# Design review: a minibinder against a Streptomyces DUF2690 protein

The target was a DUF2690 domain-containing protein from Streptomyces, possibly a single domain of it.

Target sequence: MAFSSTAKRAAVVAASTLALALGMTGTSHALARDGVDPNASGCSSDAFTARQAHILDRDGRTYIGVVELRYSPSCRTTWVRVQGDQPYLHGKVQRTQDYAQQECGSVDYSASLGQYYCFSPMLNDAGYTSYAFGYEVRNGVVSNEAITTIY

The starting design was a helical minibinder of 65 residues: MERYSAEELQMMLRALVRRGYAEGLSPEKRKKAEDVAAGKLKLTSPEQKEEMMEIIFEGLEKMAR

Here is the predicted structure of the unmutated complex.
């Protein structure tokens, strides 16, 4: 928990001026629920899209898909979901404080959405902020990257 | 910190620039973001990569709604 007790209102995040024991080693480590499936855990049941960005072609006009930063209030976790018309989707969610990341699994098709989609395992977001980015990948070539703002 | 390749950082900076989020940065930082996004500036050292992560976060933070 390397944080300065900076300022007046900073304690918003941080595990606080509670004794920063050294909750961290010399490397990042997973927090609770990091890497857990949002559906199997039940966290997806109250999830909503906190941030999103359209994935558009190079001219900025043709819809390809959308990257969503999903958040579960009951679990206080976040993950990425990418949806689109074609199966070449990928995406990642990152926690801003420690750079922890999860990435989309396999792409499936949703008949109810009429679209392809993928989603990642969760990151613990309790007291943290995150963002997501999504893109197309065809034969290892990335294109049409989109990024959400931070939530 | 080794969590991002130069290629991944370029991807993020391309997205940042395309969304207009670099416009909230200082002129010097905006130019670096734009140059990396365009492939004019290569990221070869850990220090450069960390600088780009900081620039990305600053751009996203200023545009958070």
């Amino acid at each position: 928990m390397a944080f300065s007790s900076t300022a007046k209102r900073a304690a918003v995040v941080a595990a606080s001026t509670l004794a920063l024991a050294l909750g961290m080693t010399g490397t990042s480590h997973a927090l609770a629920r990091d890497g857990v499936d949002p559906n199997a855990s039940g966290c997806s049941s109250d999830a909503f899209t906190a941030r999103q960005a359209h994935i558009l072609d190079r001219d900025g006009r043709t819809y390809i898909g959308v990257v969503e930063l999903r958040y579960s209030p009951s679990c206080r976790t976040t993950w990425v979901r990418v949806q689109g018309d074609q199966p070449y989707l990928h995406g990642k969610v990152q926690r801003t404080q420690d750079y922890a990341q999860q990435e989309c699994g396999s792409v499936d098709y949703s008949a109810s959405l009429g679209q392809y989609y993928c989603f990642s395992p969760m990151l613990n977001d309790a007291g943290y902020t995150s963002y997501a980015f999504g893109y197309e990948v065809r034969n290892g070539v990335v294109s049409n990257e989109a990024i959400t703002t931070i939530y | 910190m080794e969590r991002y390749s130069a290629e991944e950082l370029q991807m993020m900076l391309r997205a940042l620039v395309r969304r207009g989020y670099a416009e909230g940065l200082s002129p010097e930082k905006r130019k670096k973001a734009e140059d990396v996004a365009a492939g004019k500036l290569k990221l070869t050292s850990p220090e450069q990569k960390e600088e780009m992560m900081e620039i990305i976060f600053e751009g996203l933070e200023k545009m958070a709604r």

The target site combined strand residues, including Lys92, Tyr99, Tyr131 and Phe133, with a loop stretch from Asn144 to Ile150. All structures were computed, and every outcome came from comparing predicted interfaces rather than from measurement. Each variant was built on the current lead, initially the starting design.

## 1. R65V

With R65V, predicted binding was essentially untouched. The binder could not be placed reliably on the target with either arginine or valine at its C-terminus, so there were no contacts to interpret. Arg65 stayed.

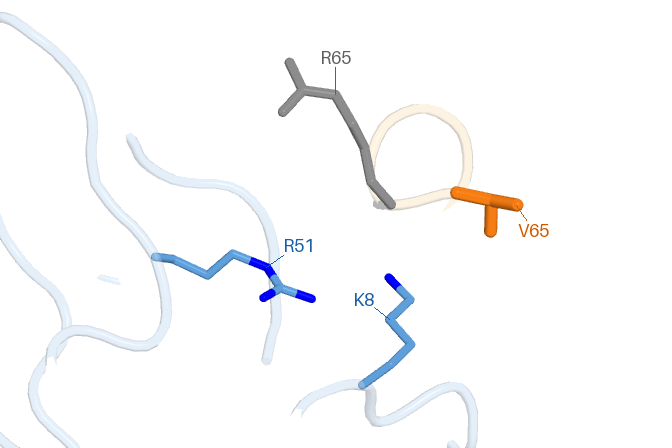
R65V with target Lys8 and Arg51, showing the old side chain in gray, the new one in orange and target residues in blue. Here and below, any dashes link polar atoms that lie close in one sampled model; the text counts only contacts that most of the models share.

## 2. Y4N

Once the binder acquired Y4N, the complex was predicted to be far more stable. The tyrosine version had no dependable placement, whereas Asn4, in the binder's N-terminal loop, hydrogen-bonded to target Lys92. A small amide suits a lysine partner, although removing the bulky ring may also have mattered. This variant became the current lead.

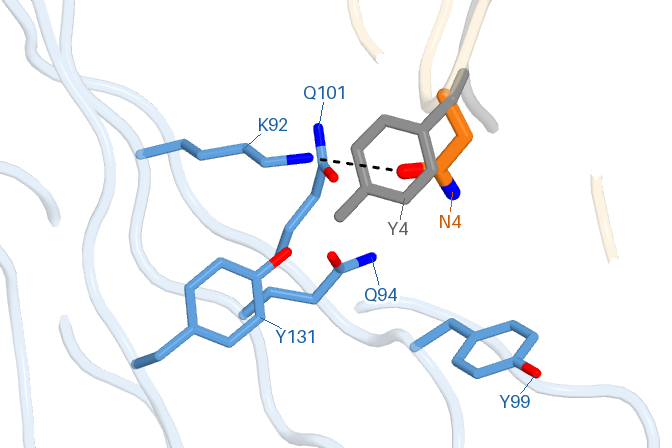
Y4N with target Lys92, Gln94, Tyr99, Gln101 and Tyr131.

## 3. R19Q

The computed outcome of R19Q was better engagement of the target. In helix 1, binder Arg19 had rested against target Ala53, while Gln19 hydrogen-bonded to the backbone of target Ile147. The shorter, neutral side chain probably had a suitable reach for that backbone. R19Q was carried forward with Y4N.

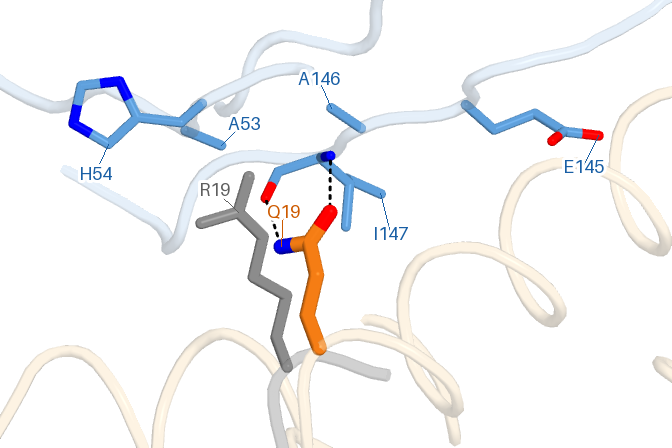
R19Q with target Ala53, His54 and Glu145 to Ile147.

## 4. R3P

Making R3P left expected binding about the same. Arg3, in the binder's N-terminal loop, had lain against target Tyr99, and proline only grazed target Gln101. The arginine contact seemed dispensable, but the substitution was not adopted.

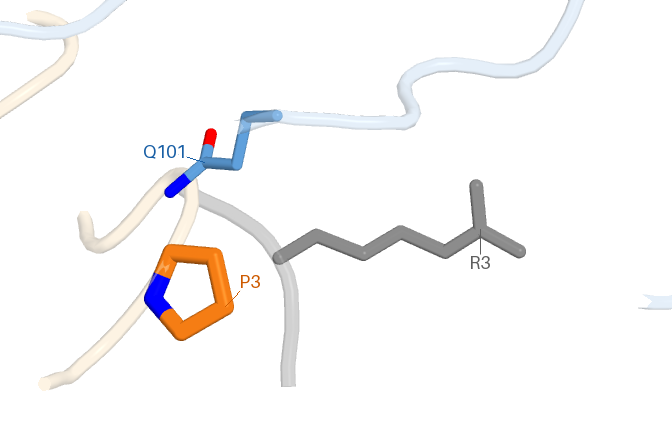
R3P with target Gln101, the old binder superimposed on the new pose.

## 5. Q19V

With Q19V, the modelled complex was far less stable. Binder Gln19's hydrogen bond to the target Ile147 backbone disappeared, and valine found no consistent partner. Its short, nonpolar side chain cannot form that bond, which likely explained the loss. Gln19 stayed.

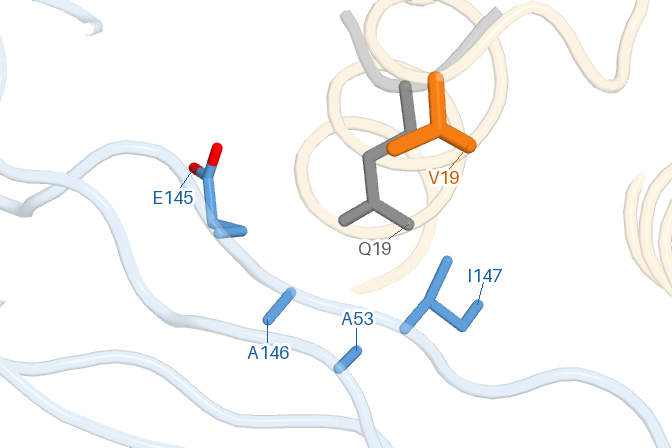
Q19V with target Ala53 and Glu145 to Ile147.

## 6. L60Y

The predicted result of L60Y was a large loss of engagement. Binder Leu60, in helix 3, had nestled among target Tyr131, Ile147, Thr149 and Ile150. Tyrosine kept the isoleucines and reached Thr148, but left Tyr131 and Thr149.

Among wider shifts, binder Arg18 moved its hydrogen bond from the backbone of target Glu145 to that of Asp57, and binder Tyr21 and Phe57 lost target Ile147 and Tyr99, respectively. The larger ring apparently displaced the interface, and Leu60 was retained.

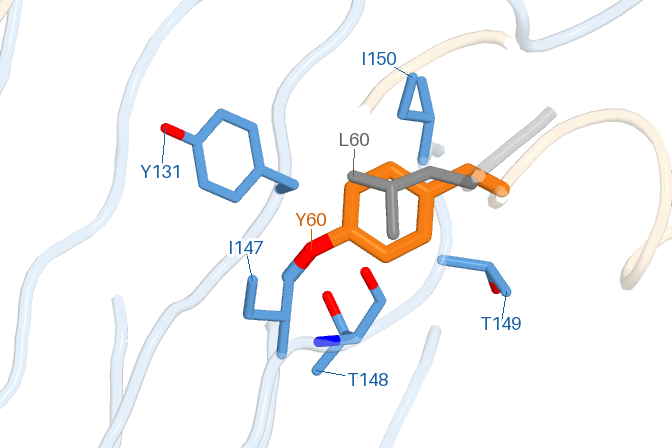
L60Y with target Tyr131 and Ile147 to Ile150.

## 7. L60W

L60W was predicted to compromise binding severely. Tryptophan kept leucine's partners and added a hydrogen bond to the target Thr148 backbone, but binder Phe57 lost target Tyr99 and Tyr131. Both aromatic substitutions thus disturbed the neighboring helical turn, suggesting limited room. The current lead was unchanged.

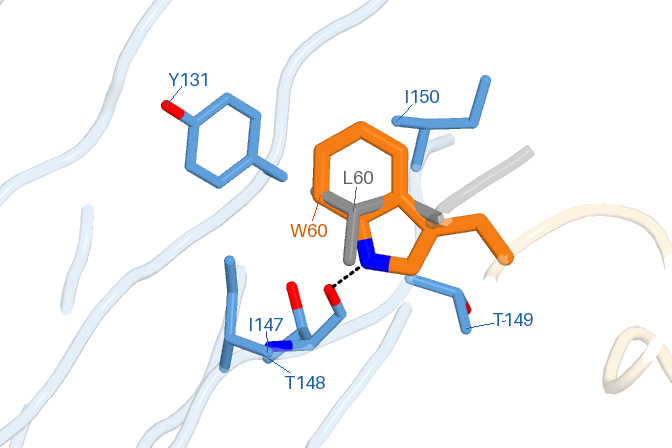
L60W with target Tyr131 and Ile147 to Ile150.

## 8. A15Y

When the binder took on A15Y, computed stability of the complex fell sharply. Both residues, in helix 1, lay against target Glu145, Ala146 and Ile147. With tyrosine, however, binder Gln19 lost its backbone hydrogen bond, Tyr21 left target Ile147 and Leu60 left target Thr149, although binder Glu61 reached target Ile150. Alanine probably allowed the helix a closer approach, and it was kept.

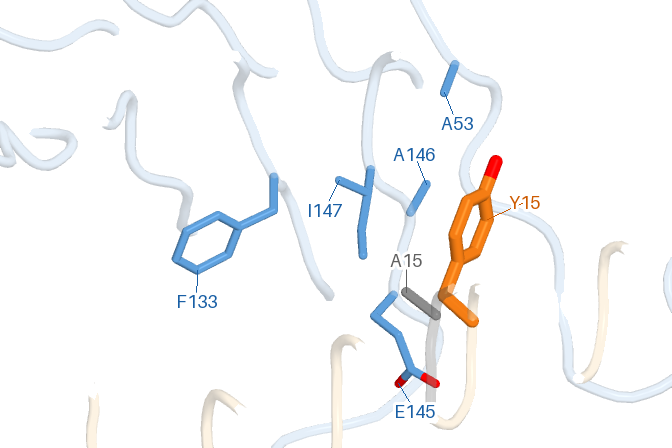
A15Y with target Ala53, Phe133 and Glu145 to Ile147.

## 9. E8Q

The outcome of E8Q was no clear change in predicted engagement. Binder Glu8, in helix 1, had formed a salt bridge with target Lys92. Glutamine stayed against that lysine and hydrogen-bonded to it, suggesting that a neutral polar group of equal reach sufficed. The current lead kept Glu8.

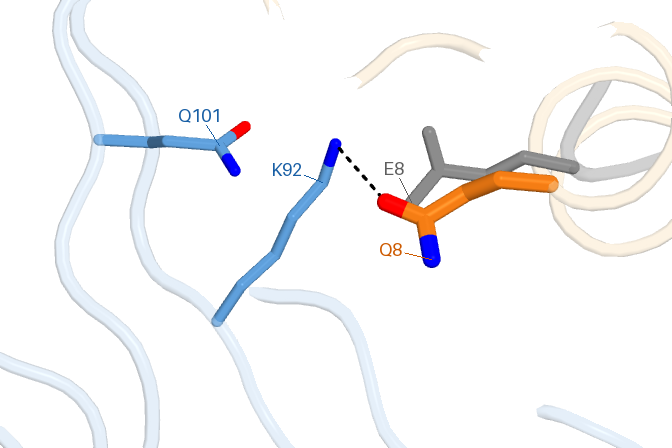
E8Q with target Lys92 and Gln101.

## 10. M63A

With M63A, predicted binding improved. Methionine and alanine, near the end of binder helix 3, each only brushed target Thr149, so the contacts did not explain the gain. M63A joined Y4N and R19Q in the current lead.

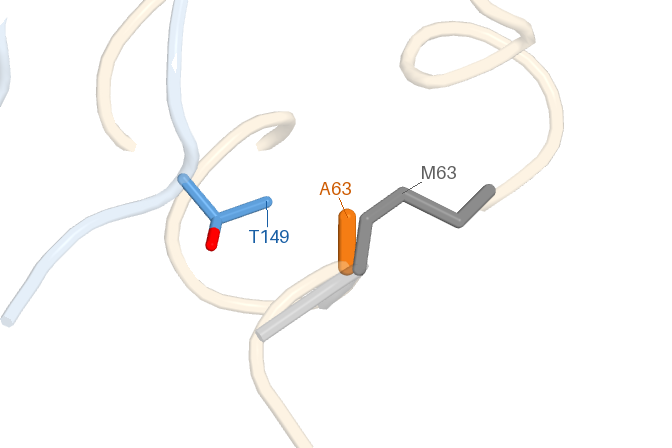
M63A with target Thr149.

## 11. E8D

A binder carrying E8D was expected to form a less stable complex. Aspartate preserved the salt bridge to target Lys92 and avoided glutamate's closeness to the like-charged target Glu103. It no longer lay against the lysine, however, and binder Asn4 lost its hydrogen bond there. Taken with E8Q, this suggested that length mattered more than charge. Glu8 stayed.

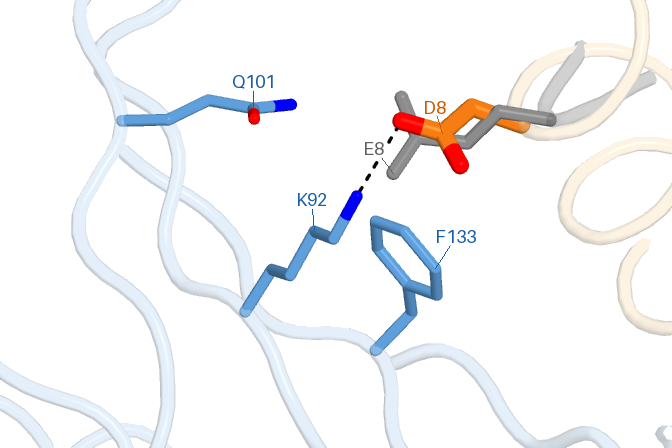
E8D with target Lys92, Gln101 and Phe133.

## 12. E50K

The modelled effect of E50K on engagement was negligible. Binder Glu50, in helix 3, had leaned on target Tyr99 and hydrogen-bonded to it, whereas lysine made only glancing contact. Tolerance of a charge reversal implied that this interaction contributed little. The substitution was not kept.

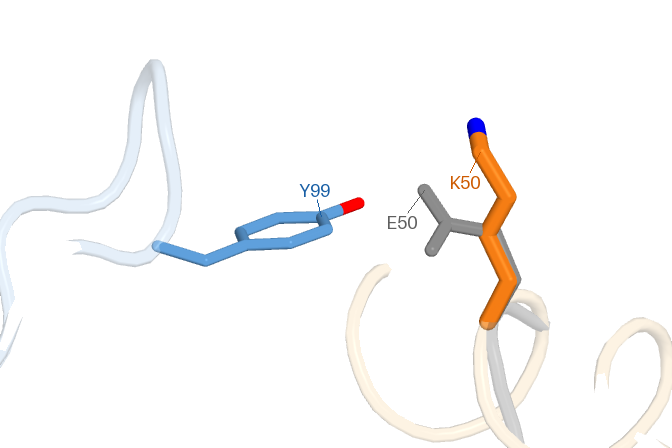
E50K with target Tyr99, the old binder superimposed on the new pose.

## 13. E2V

Introducing E2V left predicted binding much as it was. Glu2, in the binder's N-terminal loop, had no persistent partner, while valine settled against target Tyr99. Meanwhile, binder Asn4 lost its bond to target Lys92, and binder Arg18 lost both its contact with target Asn144 and its bond to the Glu145 backbone. Gains and losses may have cancelled, and Glu2 remained.

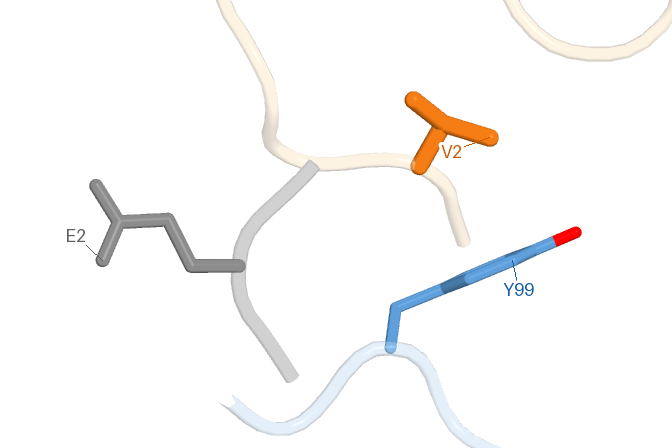
E2V with target Tyr99, the old binder superimposed on the new pose.

## 14. I56Y

With I56Y, the complex was computed to be less stable. Binder Ile56, in helix 3, had scarcely reached target Ile147. Tyrosine pressed against both Ile147 and Tyr131 and hydrogen-bonded to the latter, and binder Leu16 also gained contact with Ile147. Yet binder Met12 lost those same target residues, and Glu50 no longer leaned on target Tyr99. The ring plausibly took surface that methionine filled better, so Ile56 stayed.

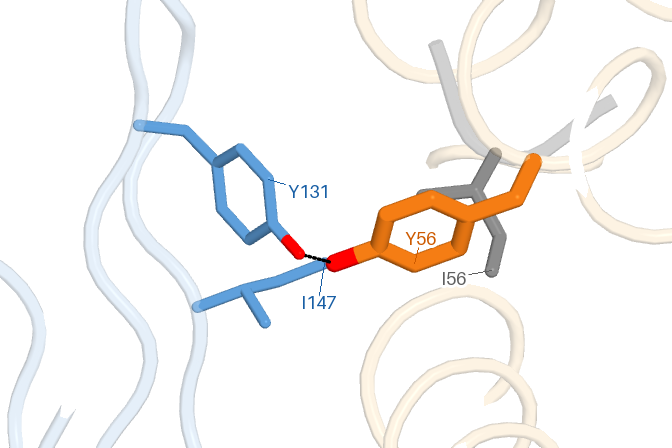
I56Y with target Tyr131 and Ile147.

## 15. F57V

The outcome of F57V was little change in expected engagement. Binder Phe57, in helix 3, had covered target Thr96, Tyr99 and Tyr131, of which valine retained only Thr96. Binder Asn4 and Glu50 lost their hydrogen bonds to target Lys92 and Tyr99, while binder Glu61 gained target Ile150.

The contacts did not readily explain this tolerance, which cautioned against blaming the Leu60 results on Phe57 alone. The current lead stood.

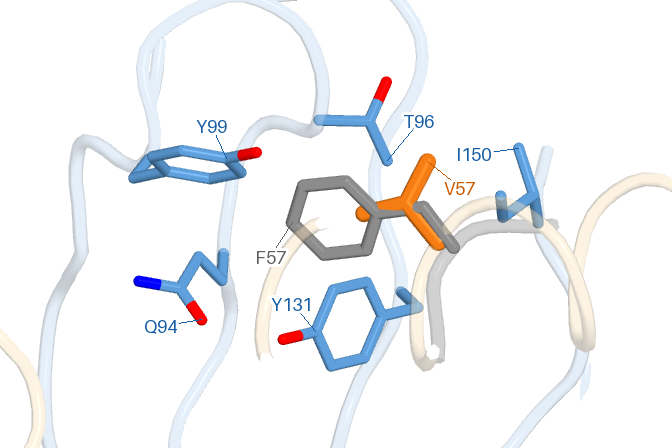
F57V with target Gln94, Thr96, Tyr99, Tyr131 and Ile150.

## 16. Q19M

Q19M was predicted to weaken binding. Methionine lay against target Ala53 and Ile147 but gave up glutamine's backbone hydrogen bond, and binder Asn4 lost its bond to target Lys92. Nonpolar contact may have compensated in part, consistent with a smaller loss than for valine. Gln19 was retained.

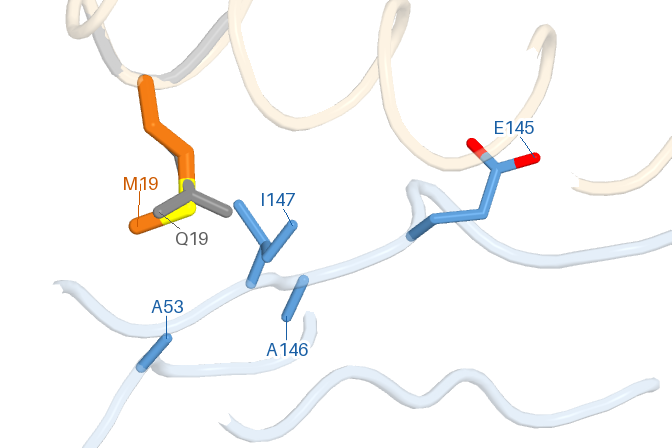
Q19M with target Ala53 and Glu145 to Ile147.

## 17. A15M

Once the binder acquired A15M, the modelled complex was less stable. Methionine kept alanine's partners and reached target Phe133, as did binder Glu8. However, binder Met11 came off target Glu145, Arg18 came off target Asn144, and Asn4 lost its bond to target Lys92. As with tyrosine, added bulk seemed to unsettle the surrounding contacts. Ala15 stayed.

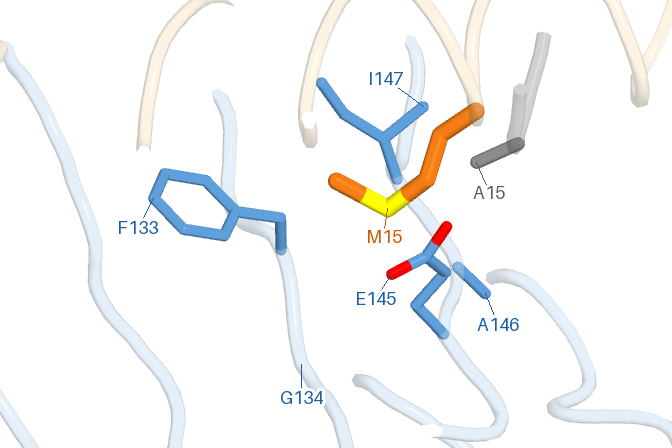
A15M with target Phe133, Gly134 and Glu145 to Ile147.

## The resulting design

The best design was variant 10, combining Y4N, R19Q and M63A. It ranked far above the start and had a confidently predicted interface.

Final sequence: MERNSAEELQMMLRALVRQGYAEGLSPEKRKKAEDVAAGKLKLTSPEQKEEMMEIIFEGLEKAAR

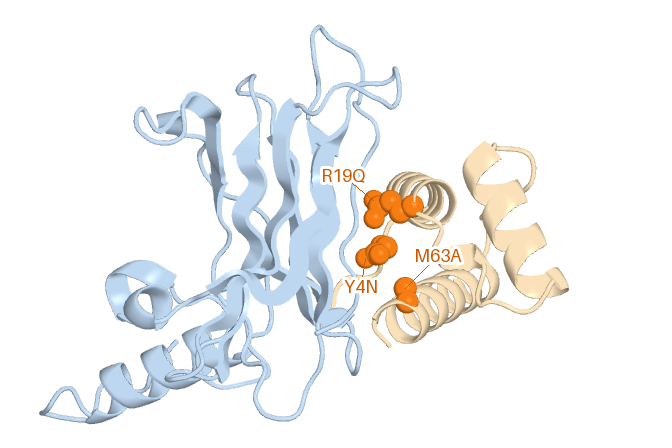
The final complex, with the target in pale blue, the binder in pale orange and the side chains changed from the start as orange spheres.

## What this target wants from a binder

The predictions favored nonpolar side chains from helices 1 and 3 around target Tyr131, Phe133 and Ile147. Binder Met11, Met12 and Leu60 supplied much of this cover, joined by the loop residue Tyr21, while Arg14 and Arg18 formed salt bridges with target Glu145. Of these positions only 60 was varied, and leucine ranked far above tyrosine or tryptophan.

The preferred polar groups were asparagine at binder position 4, bonding to target Lys92 and Gln94, glutamate or glutamine at 8, reaching Lys92, and glutamine at 19, bonding to the target Ile147 backbone. Alanine was favored at 15, against the target loop, and at 63 for unclear reasons. Binder positions 2, 3, 50 and 57 tolerated the substitutions tried.

The predictions argued against tyrosine at 4, a shorter side chain at 8, loss of the amide at 19 and extra bulk at 15, 56 or 60, where larger residues repeatedly gained contacts at the expense of existing ones.